# Minibinder replacements against a Pseudomonas isocitrate lyase/phosphoenolpyruvate mutase family protein

The binder covers a largely hydrophobic surface of β-strands, bordered by loops and helices carrying some charged residues. This surface belongs to an isocitrate lyase/phosphoenolpyruvate mutase family protein from Pseudomonas, possibly one domain of it.

Target sequence: MVDRIKAAVDARTDDSFVIMARTDALAVEGLESALERAAACIEAGADMVFPEAITELEMYKLFASRVKAPILANITEFGATPLYTVDQLKSADVSIVLYPLSAFRAMNKAAENVYTAIRRDGTQQTVI

Starting minibinder, 82 residues: GKSDPDRLLAQLDEDGNPMAIMFVDFSEKLSLRKIKGAMRSILAMYGFDDVPEKIIDSFLEQAKENLEAGEPILVKMTVSKQ

In silico complex, binder last:
């Protein structure tokens, strides 16, 4: 991780490019190891921290206080992280929230509703 | 294998459809330049490198009123594999 951060810093030619330190150490090595790795990545030149597998809202706050960089929360419907609200994430000092699957999954649900309506009612009129 | 494109797409959806990313920024934490940079880094993590500045700017048009008001923004980033 740190070596990849240093390589990205060396290759960066435009300061508008943000280098994110993504860490999944929390699930494998525990909270203190994940915090230490995140701090090392920031020291190496990463611009933001991306902690995976957060299981308690206060853990985001611990990351934010331990590292002097913005925290990104990845909120996915299949992951270990509860689907915290925007207000909860804001209260925990999260800077950016990523919803990589939510809109796509909602589109699939809507498509399923159309198929169900046609199968059951013979028309999609009530669900479009 | 290592750097398998299919592993990267599995985080987006298992059918390989384009990701629709919802981006939230809590205003006054990031400059506009850093918001654009974060968008580029997120897109690059999902294999969409060299997204034109015009496309990045089009994502921010979705949040123009909130940007002007200094309020949190919500952006849908939709890209397709080329």
């Amino acid at each position: 991780m740190v070596d990849r951060i240093k390589a990205a810093v060396d290759a960066r030619t435009d300061d508008s490019f943000v280098i994110m330190a993504r860490t999944d150490a929390l699930a494998v090595e525990g909270l203190e190891s994940a915090l230490e790795r995140a701090a090392a990545c920031i020291e190496a030149g990463a611009d933001m921290v991306f902690p995976e597998a957060i299981t308690e809202l206060e853990m985001y706050k611990l990351f934010a206080s331990r590292v002097k960089a913005p925290i990104l929360a990845n909120i996915t419907e299949f992951g270990a992280t509860p689907l915290y609200t925007v207000d909860q994430l804001k209260s925990a000092d999260v800077s950016i929230v990523l919803y990589p699957l939510s809109a796509f999954r909602a589109m699939n649900k809507a498509a399923e509703n159309v198929y169900t309506a046609i199968r059951r009612d013979g028309t999609q009129q009530t669900v479009i | 294998g290592k750097s398998d494109p299919d592993r990267l797409l599995a985080q987006l959806d298992e059918d390989g459809n384009p990701m629709a990313i919802m981006f939230v920024d809590f205003s006054e934490k990031l400059s506009l330049r850093k918001i654009k940079g974060a968008m580029r880094s997120i897109l690059a993590m999902y294999g969409f490198d060299d997204v034109p500045e015009k496309i990045i700017d089009s994502f921010l048009e979705q949040a123009k009123e909130n940007l002007e008001a200094g309020e949190p923004i919500l952006v849908k980033m939709t890209v397709s594999k080329q």

All structures and binding outcomes here are computed predictions, not measurements. Each trial is compared with the baseline, the best design so far. Replacements are always in the binder.

## Trial 1: Gln11Tyr + Met22Ile

Loop residue Gln11 has no stable contact, and strand residue Met22 grazes target Val97. The variant is predicted to bind worse and is dropped. It has no reliable placement, so contacts cannot explain the loss.

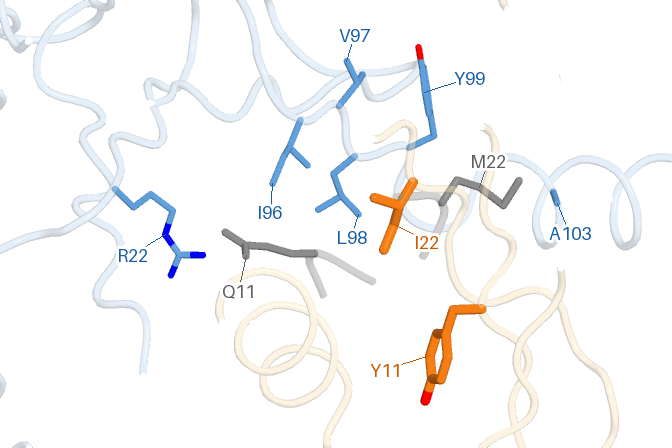
Gln11Tyr and Met22Ile, old side chains gray and new orange, with target residues including Val97 and Ala103 in blue. Here and below, any dashes link polar atoms that lie close in one sampled model; the text goes by what most predictions agree on, which may be fewer bonds.

## Trial 2: Leu12Arg + Ser41Ala + Tyr46Phe

Leu12 lacks a steady partner. In the helix, Ser41 hydrogen-bonds to the target's Val18 backbone and touches its Met20, while Tyr46 grazes target Leu98 and Pro100. Predicted binding is about unchanged, and the baseline stays. The pose shifts, Ala41 loses the hydrogen bond, and Phe46 packs against Leu98 and Pro100. Gains and losses may cancel.

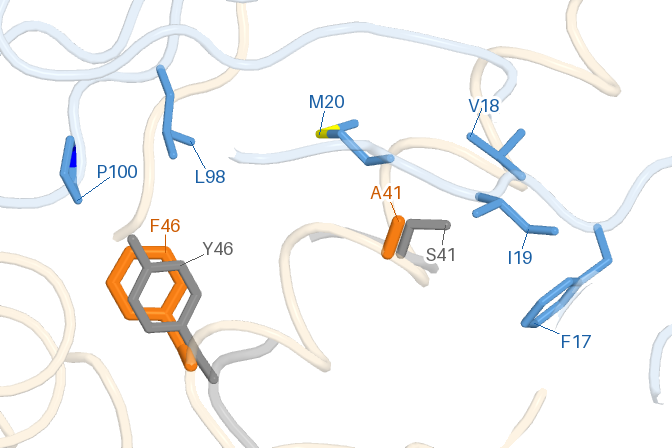
Ser41Ala and Tyr46Phe with target Val18, Met20, Leu98 and Pro100.

## Trial 3: Phe23Trp + Lys29Tyr + Ile42Asn

Strand residue Phe23 rests on target Ile96, Lys29 has no stable contact, and helix residue Ile42 meets target Met20, Leu72 and Leu98. This is expected to be a far weaker binder. No dependable pose emerges; polar asparagine may suit the hydrophobic patch poorly, or tryptophan may be too bulky.

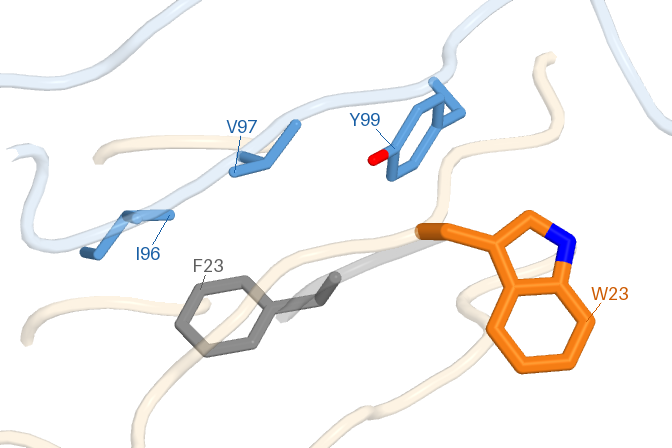
Phe23Trp, overlaid on the baseline pose, with target Ile96, Val97 and Tyr99.

## Trial 4: Glu14Pro + Asp25Val + Ser41Ala

Loop residue Glu14 lacks a partner, strand residue Asp25 brushes target Ser95, and Ser41 contacts target Val18 and Met20. The combination is expected to enhance affinity and becomes the baseline. Val25 lightly touches Ser95 and Ile96, and Ala41 keeps Met20. A shifted pose brings binder Phe23, Val24 and Phe26 onto target Leu98, Val86 and Leu89, respectively. Valine's preference for strands may help, though no replacement is isolated.

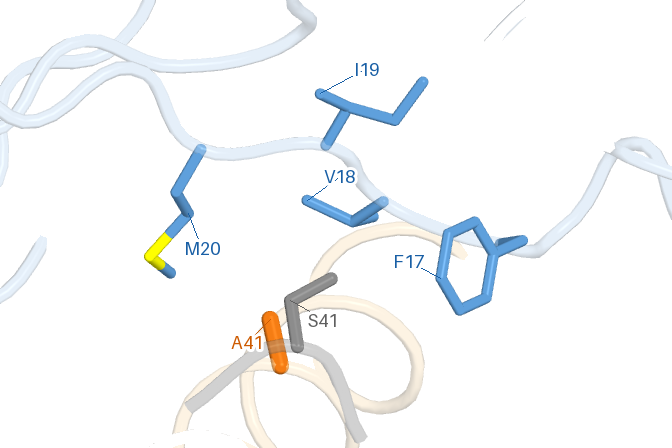
Ser41Ala with target Val18 and Met20.

## Trial 5: Pro18Val + Gly37His

Binder Pro18 makes no lasting contact, while helix residue Gly37 skims target Ser16 and Val18. The pair is predicted to bind worse. His37 hydrogen-bonds to Ser16 and packs along that target loop, but binder Ala41 loses target Met20. The added bulk may displace the helix, or losing proline may loosen the binder's loop.

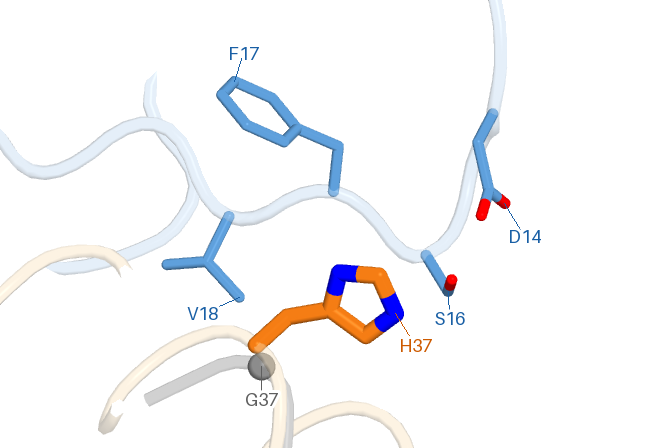
Gly37His with target Ser16, Phe17 and Val18.

## Trial 6: Glu28Ser + Arg33Gln + Tyr46Lys

Glu28 forms a salt bridge with target Lys90, Arg33 hydrogen-bonds to the target's Asp15 backbone, and Tyr46 lies against target Pro100. These replacements are expected to reduce affinity. Both polar links vanish, Gln33 touches only target Ser16, and Lys46 hardly reaches the hydrophobic surface. Any of these losses could contribute.

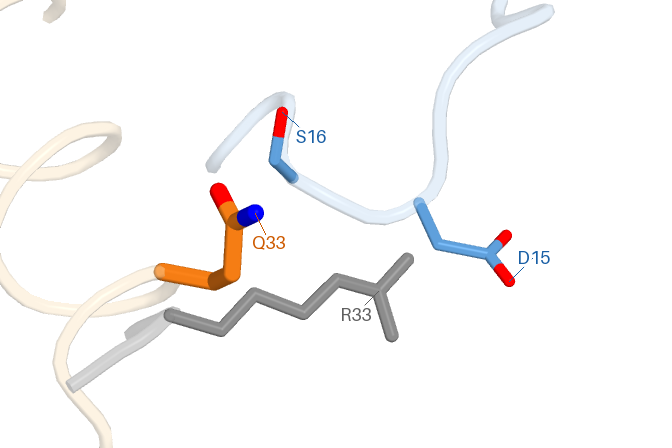
Arg33Gln with target Asp15 and Ser16.

## Trial 7: Phe26Tyr + Lys29Asp + Tyr46Asp

Phe26 nestles among target residues including Val86, Leu89 and Val97. Lys29 forms a salt bridge with target Asp93, and Tyr46 touches target Pro100. A weaker binder is expected, and its placement is uncertain. Plausibly Asp93 repels Asp29, while the other replacements add polarity at nonpolar sites.

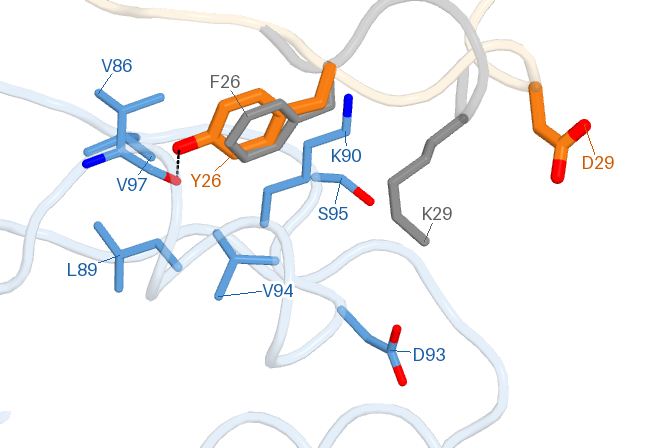
Phe26Tyr and Lys29Asp with target Val86, Leu89, Asp93 and Val97.

## Trial 8: Val24Ala + Ile42Tyr + Met45Tyr

Val24 touches target Val86 and pairs with the backbone of target Val97. Ile42 contacts target Leu72 and Leu98, and Met45 meets target Phe50. The variant is predicted to bind worse. Tyr42 hydrogen-bonds to target Asn74 and Tyr45 reaches target Arg22, but Ala24 loses the packing and pairing. The larger helix side chains may disturb the strand's fit.

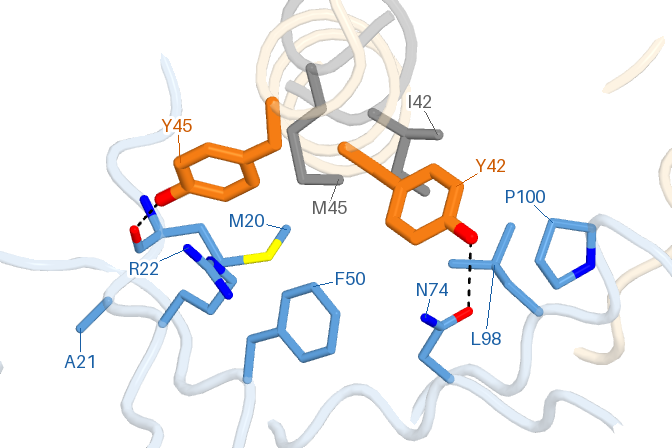
Ile42Tyr and Met45Tyr with target Arg22, Phe50, Asn74 and Leu98.

## Trial 9: Lys29Gln + Gly37Ser

Lys29 pairs with target Asp93, and Gly37 lightly touches target Ser16 and Val18. Reduced affinity is expected. Ser37 hydrogen-bonds to the Val18 backbone, but the salt bridge disappears. As with histidine at position 37, binder Ala41 leaves target Met20, suggesting that glycine lets the helix sit closer.

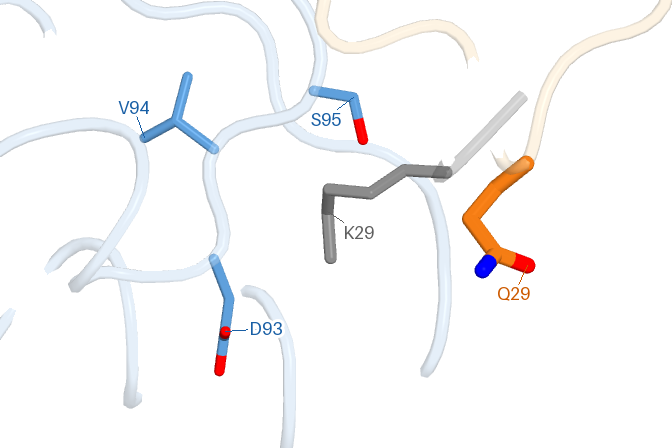
Lys29Gln with target Asp93, Val94 and Ser95.

## Trial 10: Ile21Asn + Tyr46Phe

Strand residue Ile21 grazes target Leu98, and Tyr46 rests on target Pro100. This design is predicted to bind far better and becomes the baseline. Asn21 meets target Ala103, and Phe46 covers both Leu98 and Pro100. The pose shifts, bringing binder Met22 onto that same pair and Gln11 onto target Phe104. Removing the hydroxyl probably suits this nonpolar patch, but trial 2 includes Tyr46Phe without a gain, so the accompanying residues likely matter.

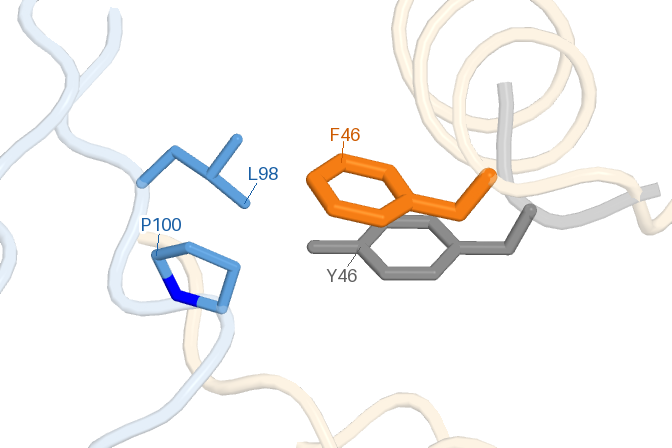
Tyr46Phe with target Leu98 and Pro100.

## Trial 11: Asp4Glu + Met45Glu

Loop residue Asp4 has no regular partner, and Met45 lies against target Phe50. Expected affinity is about the same, so the baseline stays. Glu4 hydrogen-bonds to target Thr76, and Glu45 forms a salt bridge with target Arg22, perhaps offsetting the lost hydrophobic packing.

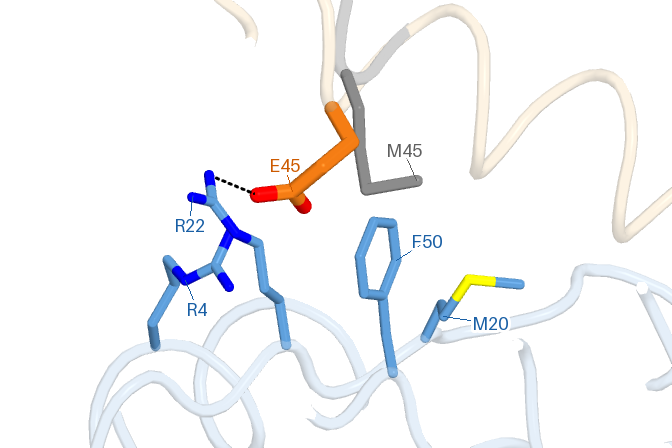
Met45Glu with target Arg22 and Phe50.

## Trial 12: Asp6Glu + Arg33Glu

Asp6 brushes target Phe78 and Leu101, while Arg33 now contacts only target Ser16. Predicted binding hardly changes, and neither replacement is kept. Glu6 has no steady contact and Glu33 retains Ser16, suggesting that charge at position 33 matters little in this pose.

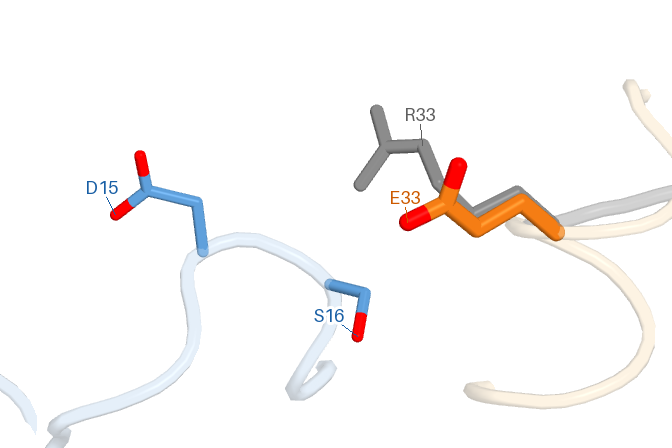
Arg33Glu with target Asp15 and Ser16.

## Trial 13: Val25Gln + Arg33His + Ile42Glu

Val25 now touches target Val86 and pairs with the target's Val97 backbone. Arg33 meets target Ser16, and Ile42 sits against target Leu72 and Leu98. The set is expected to reduce affinity greatly. No reliable pose is found, possibly because two hydrophobic contacts turn polar at once.

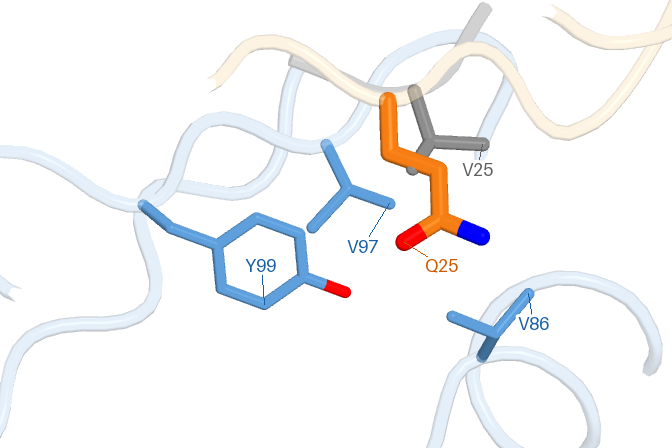
Val25Gln with target Val86, Val97 and Tyr99.

## Trial 14: Leu8Val + Ile42Glu

Loop residue Leu8 contacts target Leu101, and Ile42 spans target Leu72 and Leu98. The result is expected to be a weaker binder. Val8 moves to target Pro100, and Glu42 keeps only Leu72. Placing a charge beside leucines is probably costly, though Leu8Val may contribute.

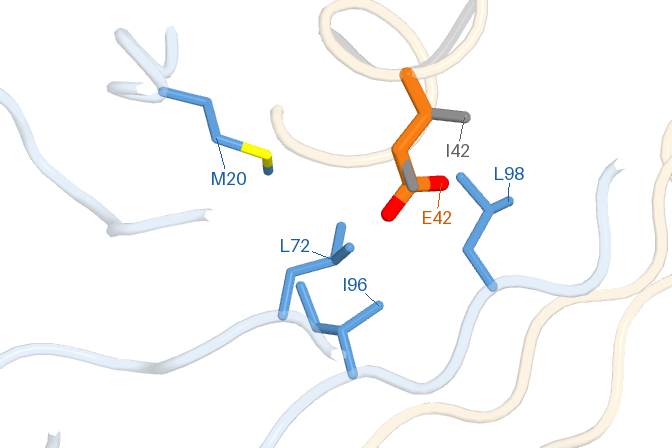
Ile42Glu with target Leu72 and Leu98.

## Trial 15: Val24Ala + Val25Lys

Val24 rests on target Leu98, while Val25 engages target Val86 and Val97. The variant is predicted to bind far worse. Its pose is unresolved, but losing both valines may undermine the strand and its hydrophobic packing.

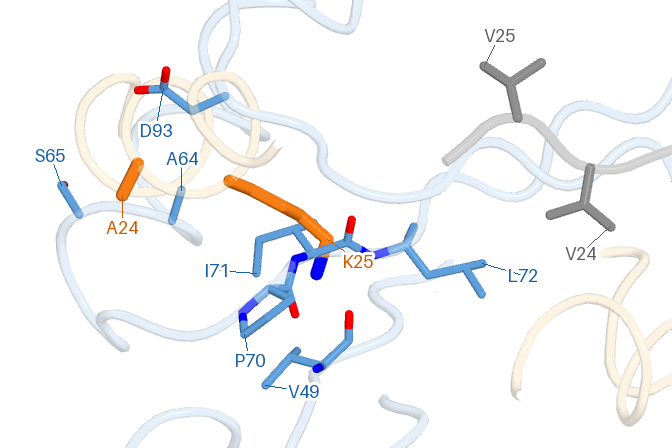
Val24Ala and Val25Lys, overlaid on the baseline pose, with target residues including Pro70, Leu72 and Asp93.

## Trial 16: Val24Ala + Lys34Arg

Val24 contacts target Leu98, and helix residue Lys34 lies against target Met48. Binding is predicted to be similar, and the baseline stays. Ala24 makes only glancing contacts, while Arg34 adds target Pro70 and a hydrogen bond to the target's Asp47 backbone. This points to Val25Lys as the main problem in trial 15, unless arginine compensates here.

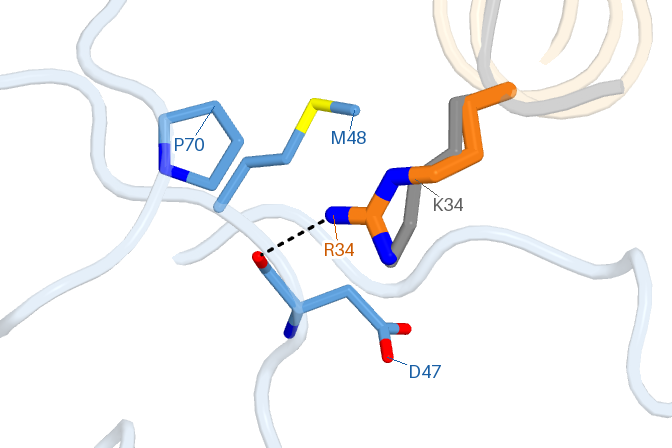
Lys34Arg with target Asp47, Met48 and Pro70.

## Trial 17: Val24Arg + Phe46Gln

Both old residues contact target Leu98, and Phe46 also covers target Pro100. A much weaker binder is expected. The pose shifts: Arg24 pairs with the target's Val97 backbone, Gln46 only skims its patch, and binder Gln11 and Asn21 lose target Phe104 and Ala103. Hydrophobic cover around Leu98 may be what holds the baseline arrangement.

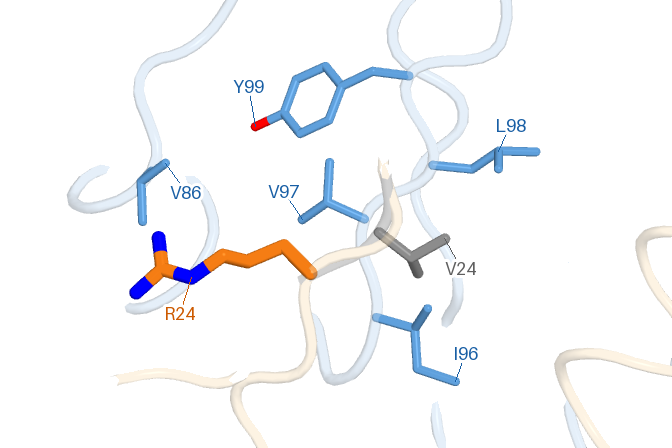
Val24Arg with target Val86, Val97 and Leu98.

## The resulting design

The best design comes from trial 10 and carries Glu14Pro + Ile21Asn + Asp25Val + Ser41Ala + Tyr46Phe. It is predicted to bind far better than the start, with a confidently modelled interface.

Final sequence: GKSDPDRLLAQLDPDGNPMANMFVVFSEKLSLRKIKGAMRAILAMFGFDDVPEKIIDSFLEQAKENLEAGEPILVKMTVSKQ

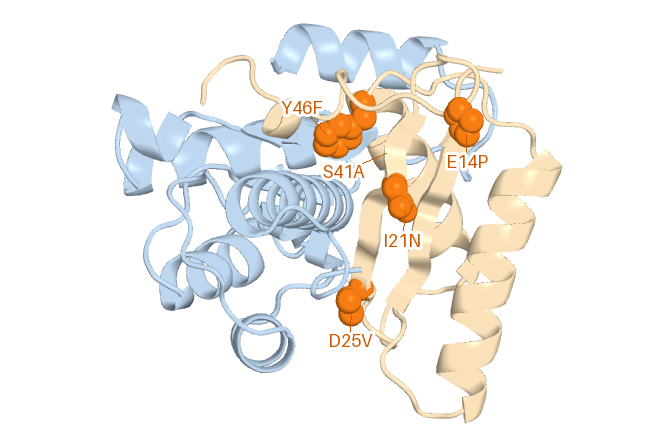
The final complex, target pale blue and binder pale orange, with side chains that differ from the start as orange spheres.

## What the target wants from a binder

The predictions favor an extended binder segment whose Phe23, Val25 and Ser27 pair backbone to backbone with target Tyr99, Val97 and Ser95. They also favor hydrophobic side chains at the center: valine at 25 against target Val86, isoleucine at 42 against target Leu72 and Leu98, and phenylalanine at 46 over Leu98 and Pro100, accompanied by binder Asn21. Small residues at binder positions 37 and 41 appear to suit the helix, and Glu28 supplies a salt bridge to target Lys90.

Binder positions 33, 34 and 45 seem to tolerate the charged replacements tried. The predictions disfavor charged or amide side chains at 25, 42 and 46, and extra hydrogen bonds gained at the expense of existing packing. Because every trial combines replacements, these preferences for single positions remain inferences.